Side-chain changes in a minibinder against a sigma24 family protein

The starting design is a 91-residue minibinder that lays two helices against its target, a DNA-directed RNA polymerase specialized sigma24 family protein from Acidobacteriota (possibly a single domain of it). All structures and outcomes described here are computed predictions, and none has been measured experimentally.

Target: MDEGNVSDLVRYTKALVAIQIQAMSKNEDPVKPEILMARAGLPAKEIAELLGKSPDAVKKTIQRAGKKEA

Starting design: SPPLPGETDEERLARLKRRLKTSKELKREIKILIKAFKVLVDYAEEKIKNGKPKFIINLIINETAKRINENALKELKRAIKEFKREIKELS

Folding the sequences together gives this model.
Amino acid sequence: MDEGNVSDLVRYTKALVAIQIQAMSKNEDPVKPEILMARAGLPAKEIAELLGKSPDAVKKTIQRAGKKEA
Amino acid sequence: SPPLPGETDEERLARLKRRLKTSKELKREIKILIKAFKVLVDYAEEKIKNGKPKFIINLIINETAKRINENALKELKRAIKEFKREIKELS
Repeated sequence: MDEGNVSDLVRYTKALVAIQIQAMSKNEDPVKPEILMARAGLPAKEIAELLGKSPDAVKKTIQRAGKKEA
Repeated sequence: SPPLPGETDEERLARLKRRLKTSKELKREIKILIKAFKVLVDYAEEKIKNGKPKFIINLIINETAKRINENALKELKRAIKEFKREIKELS
């Protein structure tokens, strides 16, 4: 097992997550990726890491969605 | 993994510990990515079910990426077990 190859896979597929979120947002639905990932049970820290945002920004987005649903 | 030419037991132990640490962090990151791709797959599937077949390409891309990461996770788990065994033998 070559850690360098797996590290490259992680970098490229992390970028692919961002690209696919953007592509699917343009297709139709403005559902924020933070909301999708939070519904799937990912903690804000992991979501922030995936999106390249601060955990505080992610928490704020999740809080707004919770208030709107109430 | 085998020792490098001229490597002492202490040097090998340090190298194995570094590789184990790196592999554990990669495992953590891959698990997050698998969850992310699962979310995107489920989203695409829901849209297709609701009569929006343009999401088929997104489904294929994200399912493929999910499976690639799942295979890498299996390899990492095997490597971590082997590093732990080798470290214990040197300790």

The binder's first helix supplies most of the interface, running along the target's helical stretch from E3 to M24 and also meeting target residues between L36 and L50. The second helix lies alongside and hydrogen-bonds to target T13 and Q20. Each trial alters the current lead, initially this design, and is judged against it.

(1) E29K + V39I is predicted to be advantageous. Binder position 29 still rests on target V10, giving up a salt bridge to target K14 but escaping the like charge of target E49. The larger I39 keeps target L36 and A40 and also reaches M37 and L42. Charge relief or added packing could be responsible, and both changes pass into the current lead.

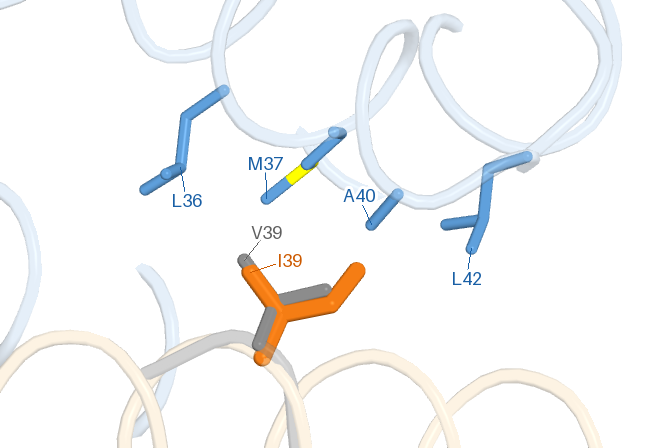
V39I beside target L36, M37, A40 and L42, with the old side chain gray, the new one orange and target residues blue. Here and below, any dashes link polar atoms that lie close in one sampled model; the text follows the consensus of the predictions, so the two can differ.

(2) The prediction for A36V + A65D is strongly damaging. Binder position 36 keeps target V17 but loses L50, while position 65 only grazes target L16 in either form. The binder's salt bridges to target E46 and E49 also disappear. Branched valine may crowd the interface, although a charge near a leucine could be equally at fault.

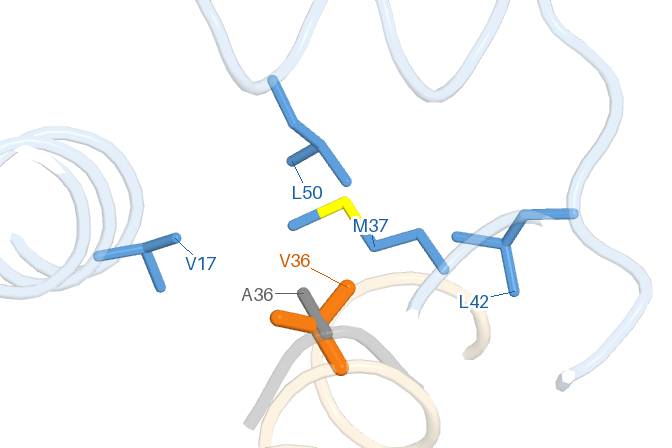
A36V among target V17, M37, L42 and L50.

(3) K29W is predicted to be strongly damaging. Lysine lay against target V10, but the tryptophan variant yields no reliable binding geometry. A rigid, bulky ring may not fit where a flexible chain did.

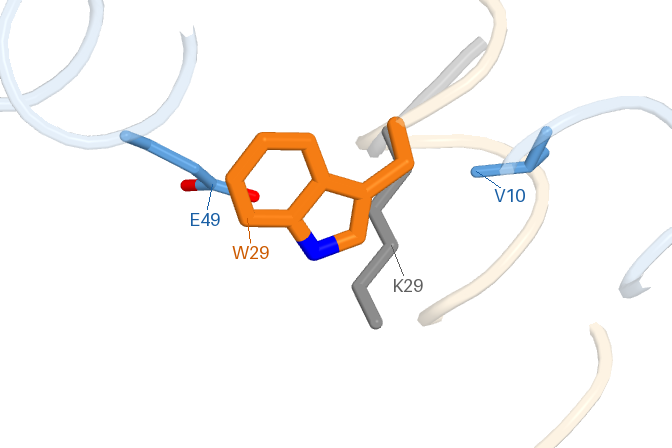
K29W near target V10 and E49, with the variant superimposed on the earlier design's pose.

(4) I39A is predicted to be advantageous, and joins the current lead. Isoleucine packed against target L36, M37, A40 and L42, whereas alanine only brushes the first three. Binder A36 and L40 now reach target M37, suggesting that a small residue lets its neighbours settle closer. Isoleucine's extra packing was therefore probably not the source of the gain in trial 1.

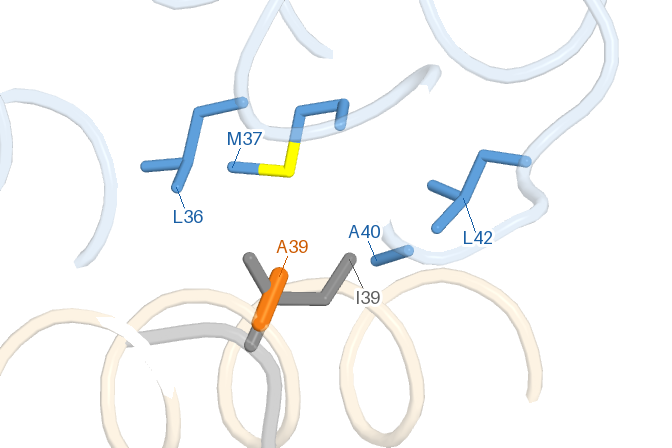
I39A facing target L36, M37, A40 and L42.

(5) For L40M + A79K, the predicted effect is strongly damaging. Binder M40 retains target V17 and M24 but exchanges M37 for Q20, and binder A36 loses target M37 and L50. Position 79 stays on target M1. Looser central packing is a plausible cause, though neither change is tested alone.

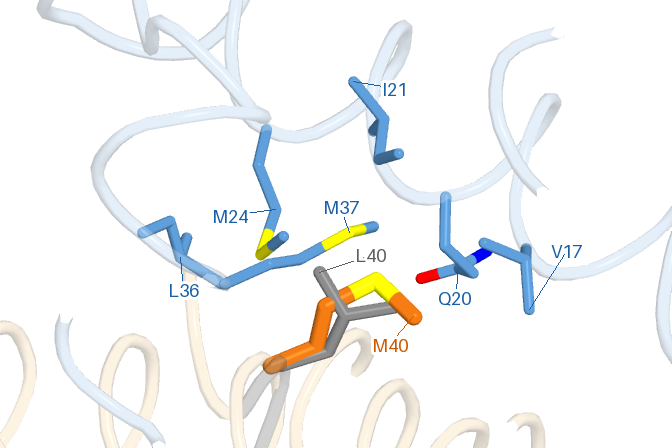
L40M surrounded by target V17, Q20, I21, M24, L36 and M37.

(6) R28Q + E75K is predicted to be strongly damaging. Neutral glutamine cannot replace the salt bridge from binder R28 to target E49, and position 75 loses its marginal contact with target M1. The broken bridge is the likelier cause, but this pair cannot establish that.

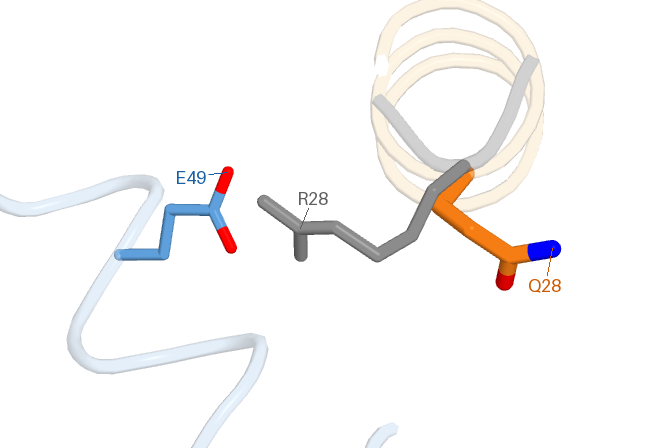
R28Q opposite target E49.

(7) R28M + L33E comes out as strongly damaging in the prediction. Methionine also forfeits the bridge to target E49. Binder E33 stays against target K14 but leaves V10, placing a charge where leucine covered a nonpolar surface. Either loss could matter, and new binder contacts with target D29 do not compensate.

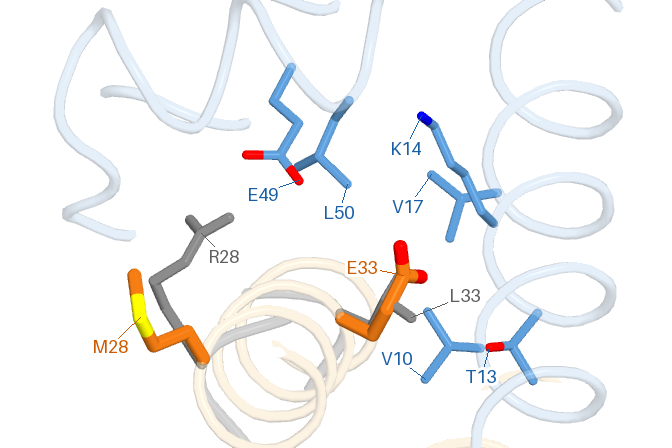
L33E and R28M with target V10, T13, K14, V17, E49 and L50.

(8) I32L + I61V is predicted to be strongly damaging. Binder L32 adds target E49 and L50 to the existing contact with E46, and the shorter V61 keeps target L16 and Q20. These local contacts do not explain the result, although binder A36 and L40 both slip off target M37.

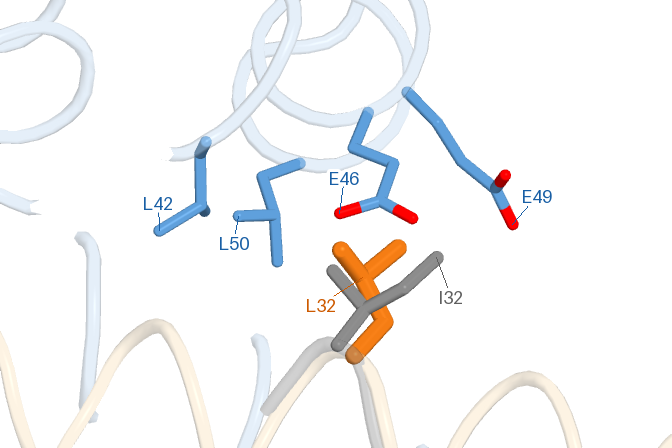
I32L next to target L42, E46, E49 and L50.

(9) K49A is predicted to be tolerated, with essentially no difference. Neither residue at binder position 49 makes a lasting target contact, so the lysine appears dispensable. The change is not kept.

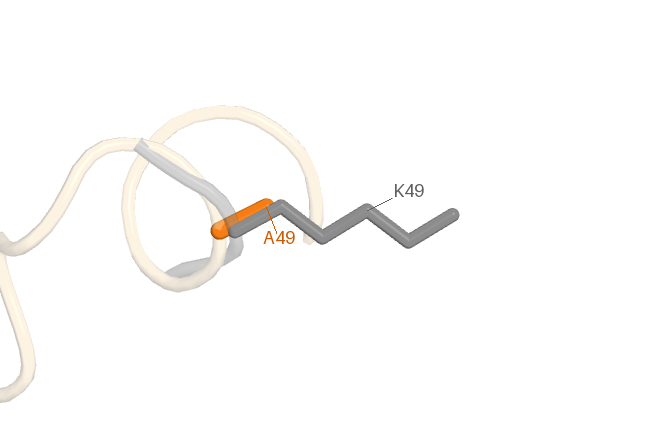
K49A, with no target residue near enough to be drawn.

(10) The prediction rates F37L as tolerated, level with the current lead. Phenylalanine spanned target T13, L16 and V17, while leucine reaches only V17. Binder L33 picks up target T13, which may partly offset the smaller side chain. The current lead retains F37.

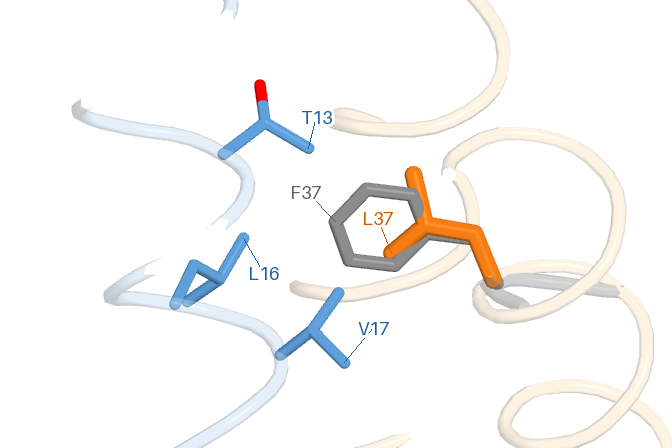
F37L against target T13, L16 and V17.

(11) L76F is predicted to be tolerated, without a clear gain, and is set aside. The ring keeps target V6 and trades M1 for E3. This end of the interface seems to have room for either hydrophobic shape.

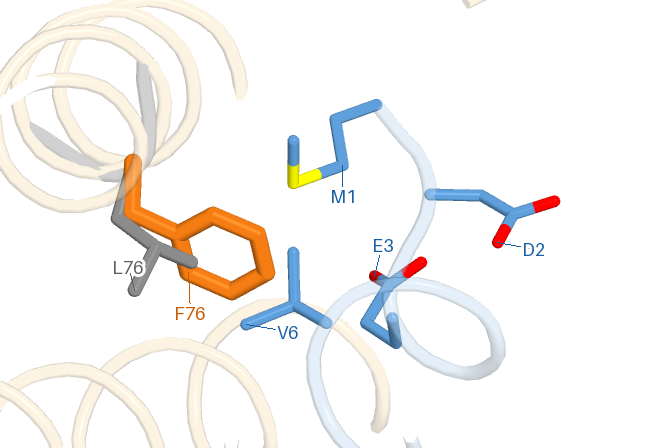
L76F near target M1, D2, E3 and V6.

(12) Together, A36L + Y43K are predicted to be strongly damaging. Binder position 36 keeps target V17 and M37 but shifts from L50 to A40. Binder K43 gains a salt bridge to target D29 and loses tyrosine's packing on target L36, while binder R28 parts from target E49. As in trial 2, bulk at position 36 may displace the helix, but the second change prevents firm attribution.

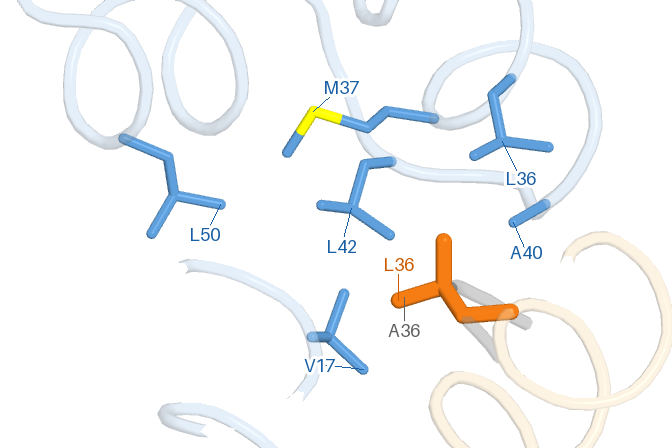
A36L amid target V17, L36, M37, A40, L42 and L50.

(13) K35R is predicted to be strongly damaging. Like lysine, the arginine lies against target L42 and pairs with E46, so its own contacts offer no explanation. Nearby, binder A36 loses target M37 and L50, and binder L40 loses M37. The larger charged group may be accommodated at the expense of that packing.

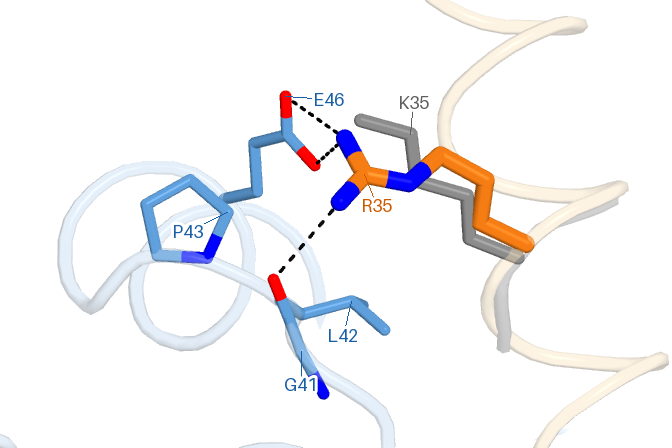
K35R beside target G41, L42, P43 and E46.

(14) The predicted outcome of L40P is strongly damaging. Leucine contacted target V17, M24 and M37, whereas the proline variant cannot be placed on the target with confidence. Proline lacks the backbone NH needed for helical hydrogen bonding, so it probably distorts the first helix as well as removing packing.

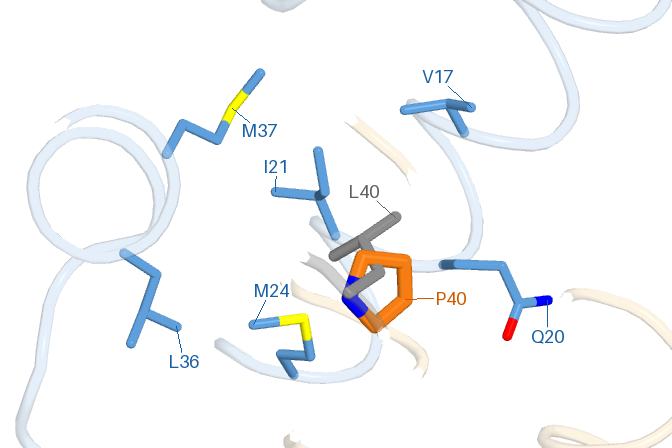
L40P with target V17, Q20, I21, M24, L36 and M37.

(15) R19V is predicted to be damaging. Binder R19 formed a salt bridge with target E3 and a hydrogen bond to the backbone of target M1. Valine still touches E3 but can make neither bond, which likely loosens this end of the helix.

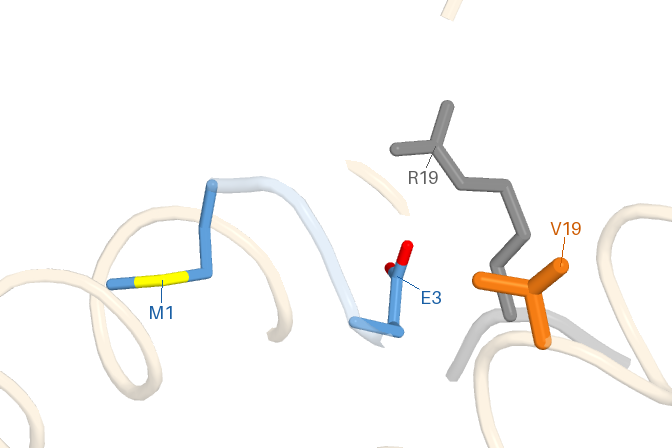
R19V next to target M1 and E3.

(16) R28K is predicted to be strongly damaging. Despite its positive charge, lysine makes no steady contact with target E49, and binder packing on target M37 and L50 recedes. Every replacement tried at binder position 28 loses the bridge, suggesting that it needs arginine's reach and broad guanidinium group.

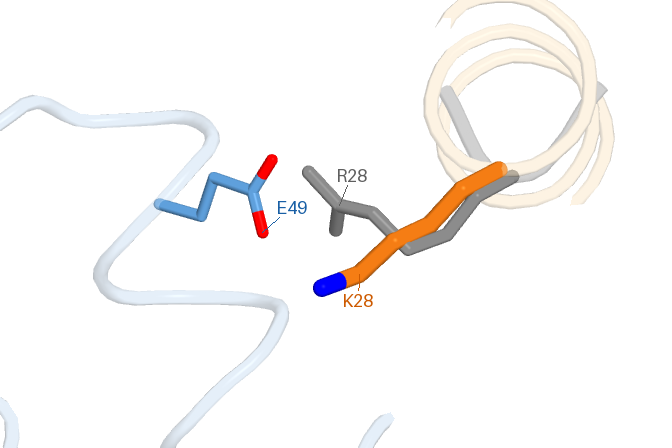
R28K across from target E49.

(17) G51A is predicted to be advantageous, and enters the current lead. This binder loop position has no steady target contact before or after. Elsewhere, binder Y43 gains a hydrogen bond and packing with target D29 and leaves V31, while binder L40 moves from target M24 and M37 to Q20. Alanine may stiffen the loop between the helices, but the contacts do not settle the cause.

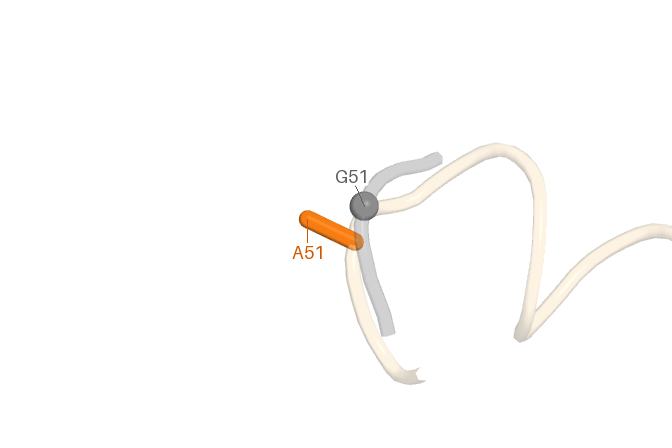
G51A, which has no target residue close enough to show.

(18) A36S is predicted to be damaging. Serine at binder position 36 keeps target V17 and M37 but loses L50, and its hydroxyl is probably ill suited to these nonpolar surroundings. With the paired valine and leucine results, this suggests a site for a residue both small and nonpolar.

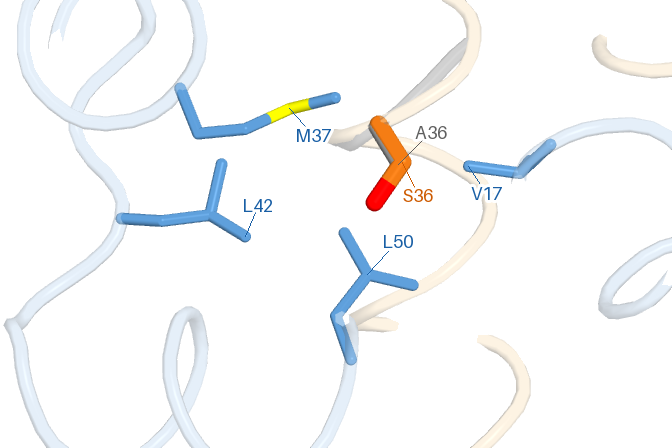
A36S within reach of target V17, M37, L42 and L50.

The best design overall comes from trial 17 and differs from the start by E29K + V39A + G51A. It is predicted to be far better than the starting design, and its interface is modelled with confidence.

Final design: SPPLPGETDEERLARLKRRLKTSKELKRKIKILIKAFKALVDYAEEKIKNAKPKFIINLIINETAKRINENALKELKRAIKEFKREIKELS

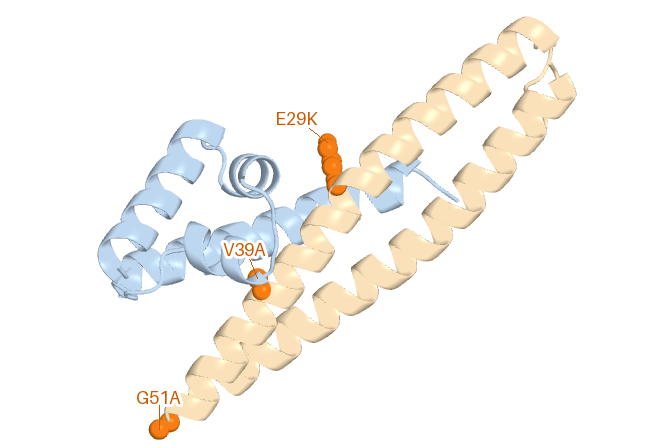
The final complex, with the target pale blue, the binder pale orange and side chains that differ from the start as orange spheres.

For this target, the predictions favor a close-fitting nonpolar centre flanked by specific charge pairs. Binder position 36 does best as alanine against target V17, M37 and L50, and position 39 also prefers alanine. Around them, binder I32, L33, L40 and Y43 remain in place, although their individual roles are less certain. Binder positions 37 and 76 accept either leucine or phenylalanine. The second helix's N62 and N69 keep their hydrogen bonds to target Q20 and T13, but are untested.

Along the acidic edges, the predictions favor binder R19 for target E3, R28 for E49 and K35 for E46, with lysine at binder position 29 probably helpful and alanine preferred to glycine at loop position 51. They argue against tryptophan at binder position 29, bulk or polarity at 36, proline at 40, and swapping arginine and lysine at 28 or 35, where matching the charge is not enough.